Nanobody substitutions against a bacterial ankyrin repeat protein

The surface this nanobody covers on its target, a bacterial ankyrin repeat domain-containing protein, is built mostly from helices and loops, including a proline-rich stretch near the C-terminus.

Target sequence: MNRTLVEDFVIYAHSDLDMTKKLLEREPMLINAMMDWGGGDWETALGGASHMGRKDIVGFLLEKGARIDIFCATMMGQLEAVRSFLTLQPKLIDSRGPHGFNLHFHAQLAGNEADRMVEYLQSIKRIELRPNPFAKPPSS

Starting nanobody, 116 residues: EVQLVESGGGLVQPGRSLTLSCAASGFNIAIAATGWYRQAPGKQRELVAAILARLTHYADSVKGRFTISRDNAKNSIYLQMNSLRPEDTALYYCAARDFVTKRTYWGQGTQVTVSS

Residues are numbered sequentially along each chain, without an antibody numbering scheme. Every structure and outcome here comes from computation, and none from measurement. Each trial alters the template, meaning the best design so far, and is compared with it.

1. What happens when A33M in CDR1 is paired with L55S in CDR2? The pair is predicted to weaken binding greatly. In the template, binder A33 rests on target P133, and binder L55 lies against target F105, Q108, L109 and R130. The variant cannot be placed reliably, so its contacts are unknown. Methionine may crowd the proline, or serine may give up nonpolar packing, but the two effects cannot be separated.

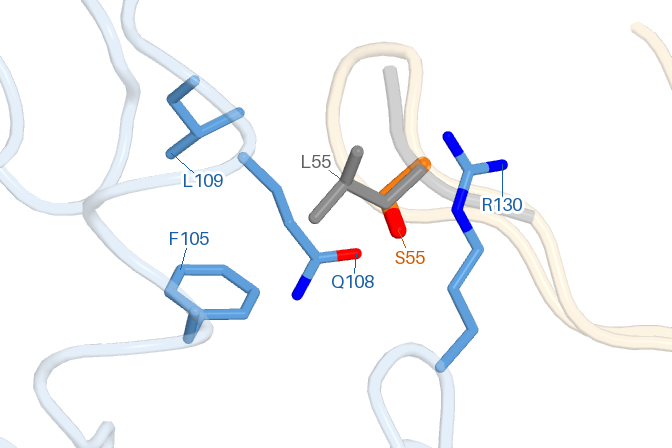
L55S laid onto the template's pose, with the old side chain gray, the new one orange, and target F105, Q108, L109 and R130 blue. Here and below, any dashes link polar atoms that lie close in one sampled model; a bond that most other predictions lack is treated as absent in the text.

2. How does G35V in CDR1 fare together with L55T? Predicted binding is much weaker, again without a trustworthy pose. Binder G35 only grazes target F134, and valine needs more room than glycine. Threonine is shorter and more polar than the leucine lying against target F105 and L109. Either substitution could be responsible.

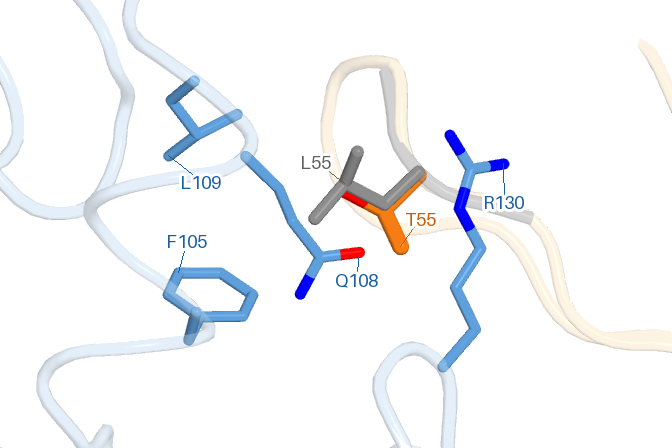
L55T overlaid on the template's pose, beside target F105, Q108, L109 and R130.

3. What does V100I do in CDR3? It is predicted to strengthen binding, and the variant becomes the template. Both side chains sit against target W37, and isoleucine's extra carbon may cover the indole ring more fully. The gain comes even though binder R97 loses its hydrogen bond to the backbone of target F134.

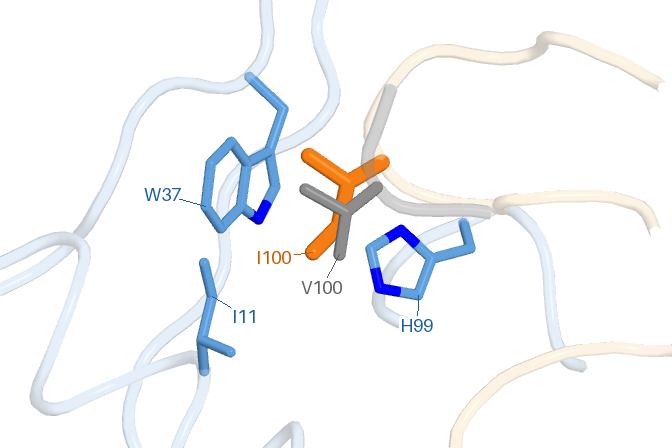
V100I with target I11, W37 and H99.

4. What follows from combining R54T in CDR2 with F99V in CDR3? Together they are predicted to strengthen binding, and both are carried forward. Binder R54 touched target L109 and hydrogen-bonded to its backbone, whereas T54 hardly reaches it. Binder V99 keeps the phenylalanine's partners, target H99 and F101. Nearby, binder I100 now meets target H99, binder R97 regains its bond to target F134, and binder K102 trades a salt bridge with target D41 for a hydrogen bond to the target H99 backbone. The smaller valine may let CDR3 settle closer, but neither substitution is tested alone.

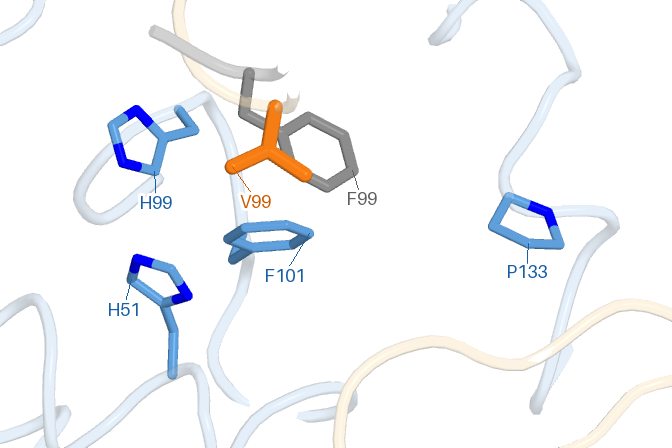
F99V with target H51, H99, F101 and P133.

5. How does the design respond to N28Y in CDR1 plus A53L in CDR2? Modelled binding weakens sharply, and no dependable pose emerges. In the template, binder N28 merely brushes target S15, while binder A53 sits against target M52. Both replacements are larger, so crowding is plausible, though its source is unresolved.

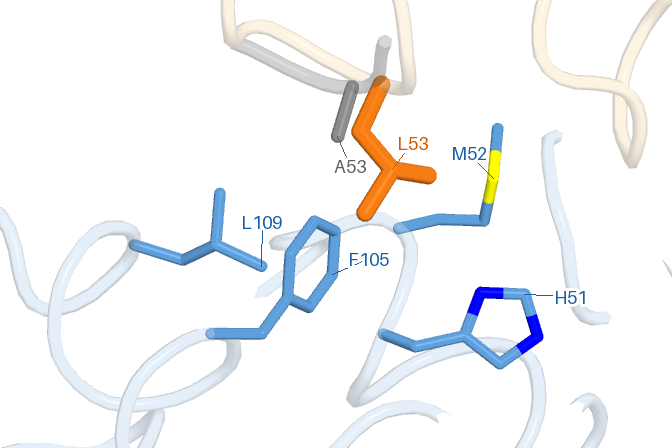
A53L with target H51, M52, F105 and L109.

6. What is the effect of V99I in CDR3? Predicted binding is about the same, so the template keeps valine. Isoleucine also contacts target H99 and F101, and binder I31 picks up a contact with target M52. Either branched aliphatic side chain seems to suit these two rings.

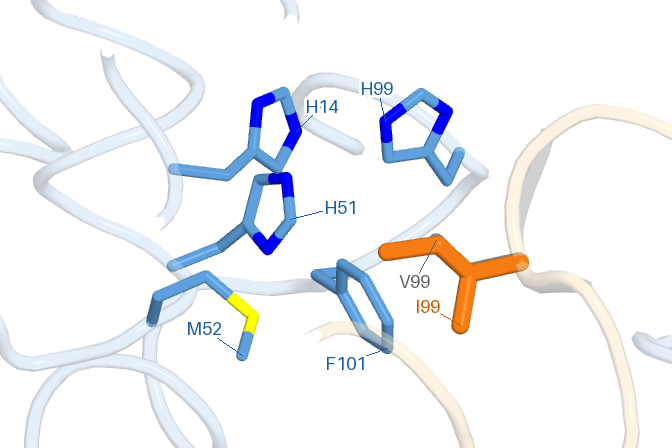
V99I with target H14, H51, M52, H99 and F101.

7. How does T34L in CDR1 compare with the template? It leaves predicted binding essentially unchanged and is not kept. Threonine and leucine alike scarcely reach target F134. That ring gains a contact with binder A33 and loses one with binder L47, changes that may offset each other.

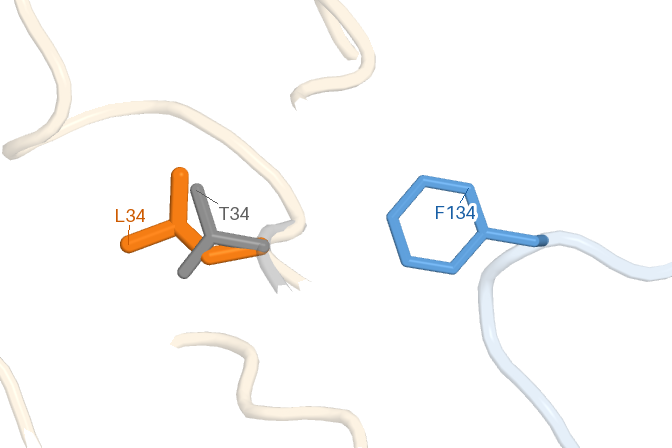
T34L with target F134.

8. What comes of T56E in CDR2? Computed binding holds steady, and T56 stays. Glutamate could in principle pair with target R130, but like the threonine it only skims that residue, and no salt bridge appears. An opposite charge nearby does not guarantee an interaction.

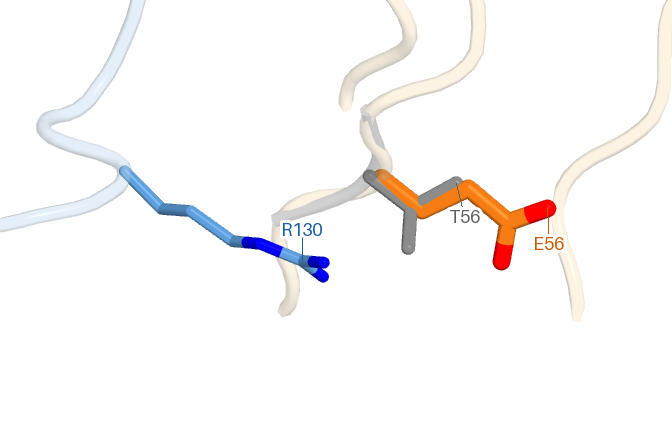
T56E with target R130.

9. What does L55H do in CDR2? It is predicted to weaken binding greatly. Histidine retains the leucine's contacts with target F105, Q108 and L109 and adds a hydrogen bond to the F105 backbone, so the contacts alone do not explain the loss. A polar side chain may pay more for shedding water on this largely nonpolar patch than the bond returns.

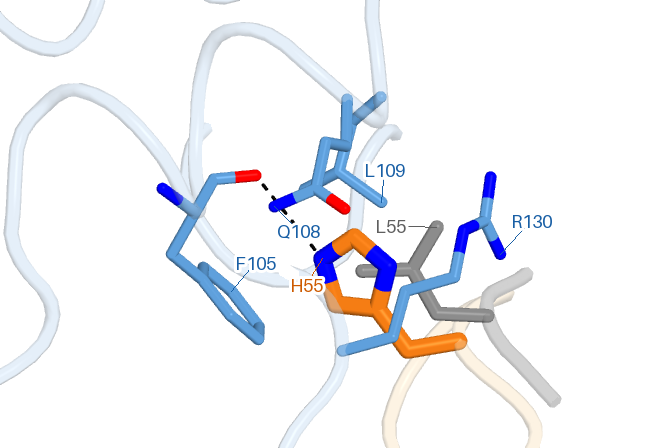
L55H with target F105, Q108, L109 and R130.

10. Where does A96Q in CDR3 leave the design? Binding is predicted to be far weaker. Both alanine and glutamine make only glancing contact with target F134, which offers no explanation. The longer side chain might disturb the base of CDR3.

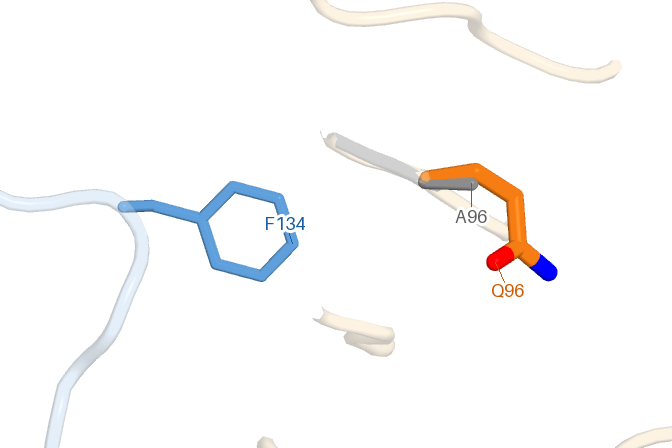
A96Q with target F134.

11. How does L55N fare in CDR2? This substitution is predicted to weaken binding. Asparagine touches target F105 and hydrogen-bonds to its backbone, but gives up the leucine's contacts with target Q108 and L109. As with histidine, a polar bond appears to be a poor exchange for leucine's hydrophobic fit.

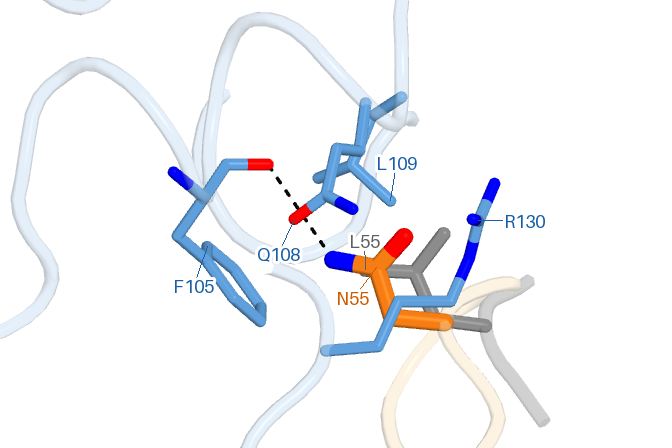
L55N with target F105, Q108, L109 and R130.

12. What happens with R97L in CDR3? Predicted binding barely moves, and the template retains arginine. Binder R97 lies against target F134 and hydrogen-bonds to the backbones of F134 and A135. Leucine keeps only the packing, which suggests that those bonds are dispensable when an aliphatic side chain still covers the ring.

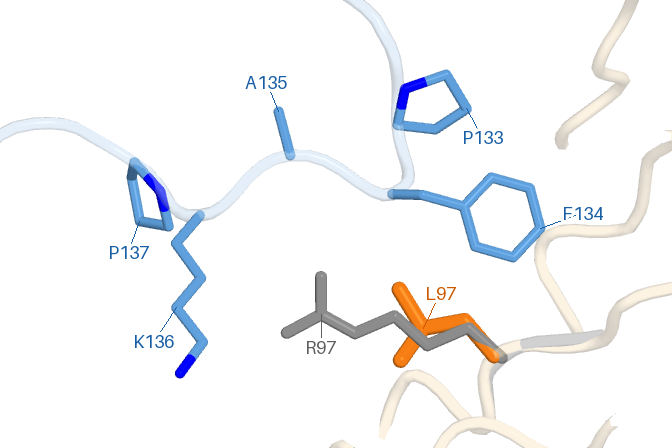
R97L with target P133, F134, A135, K136 and P137.

13. What results from A50L in CDR2? Weaker binding is predicted. Leucine meets target P133 and F134, as alanine does, but the surroundings shift. Binder L47 loses target N132 and F134, and binder H57 loses its hydrogen bond to the target R130 backbone. New contacts, from binder R97 to target P133 and binder W106 to target P138, apparently do not compensate. The added bulk may displace the target loop.

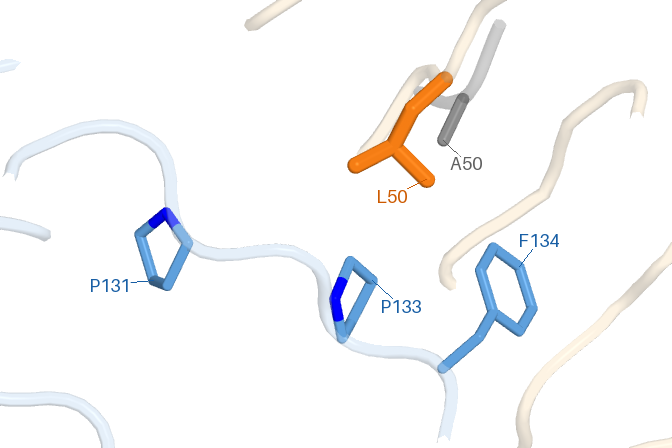
A50L with target P131, P133 and F134.

14. How does the design respond to H57Y in CDR2? The substitution is predicted to strengthen binding and joins the template. Histidine touched target N132 and hydrogen-bonded to the target R130 backbone, while tyrosine lies along target R130, P131 and P133. Binder Y37 also gains a hydrogen bond to target N132, and binder L55 reaches target R130. Aromatic rings often stack well on prolines, which may account for the improvement.

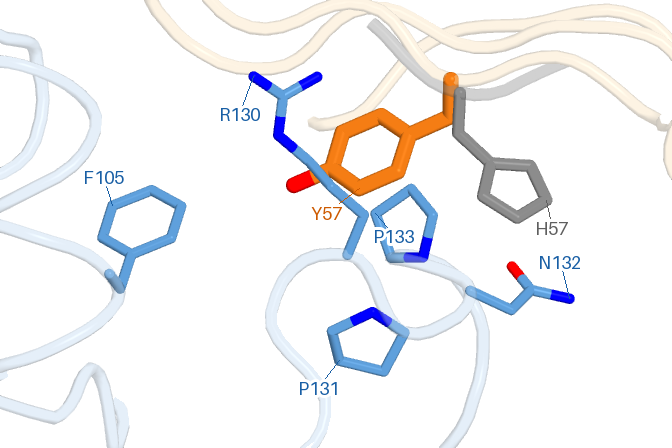
H57Y with target F105, R130, P131, N132 and P133.

15. What does R97Y do in CDR3? It is predicted to weaken binding, so arginine stays. Tyrosine still touches target F134 but lacks the bonds to the F134 and A135 backbones. Binder K102 swaps its bond to target H99 for a salt bridge with target D41, and binder L55 loses target R130. Since leucine shed the same backbone bonds without cost in the previous template, the bulky, rigid ring and these accompanying shifts are the likelier cause.

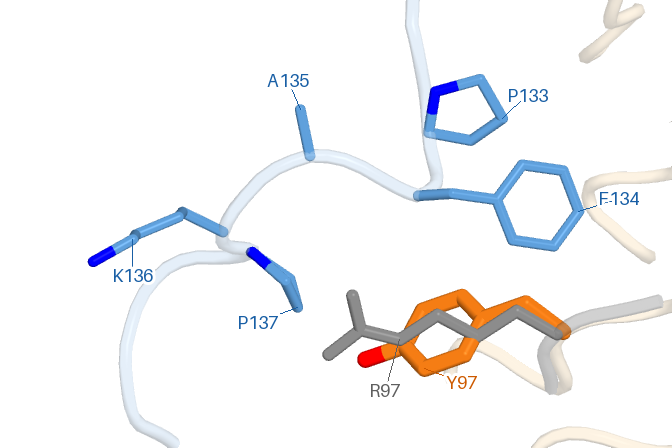
R97Y with target P133, F134, A135, K136 and P137.

The best design overall is that of trial 14, carrying R54T, H57Y, F99V and V100I. It is predicted to bind far more strongly than the start, and its interface is modelled with confidence.

Final sequence: EVQLVESGGGLVQPGRSLTLSCAASGFNIAIAATGWYRQAPGKQRELVAAILATLTYYADSVKGRFTISRDNAKNSIYLQMNSLRPEDTALYYCAARDVITKRTYWGQGTQVTVSS

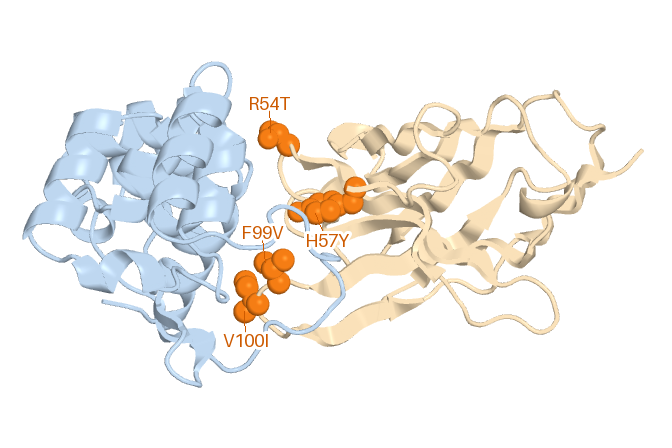
The whole final complex, with the target pale blue, the binder pale orange and the side chains that differ from the start as orange spheres.

Against this target, the predictions favor nonpolar packing by side chains of suitable size. They prefer leucine at binder position 55 against target F105, Q108 and L109, and tyrosine at 57 along target R130, P131 and P133. In CDR3 they favor isoleucine at 100 against target W37, and accept valine or isoleucine at 99 against target H99 and F101. Target F134 is surrounded by binder Y37, L47, A50, A95, R97 and T104, where position 50 does better small and 97 tolerates arginine or leucine.

The predictions argue against polar residues at binder position 55, even those that add a hydrogen bond, and against leucine at 50, glutamine at 96 and tyrosine at 97. Larger residues at 28, 33, 35 and 53 also call for caution, although each appears only alongside a second substitution.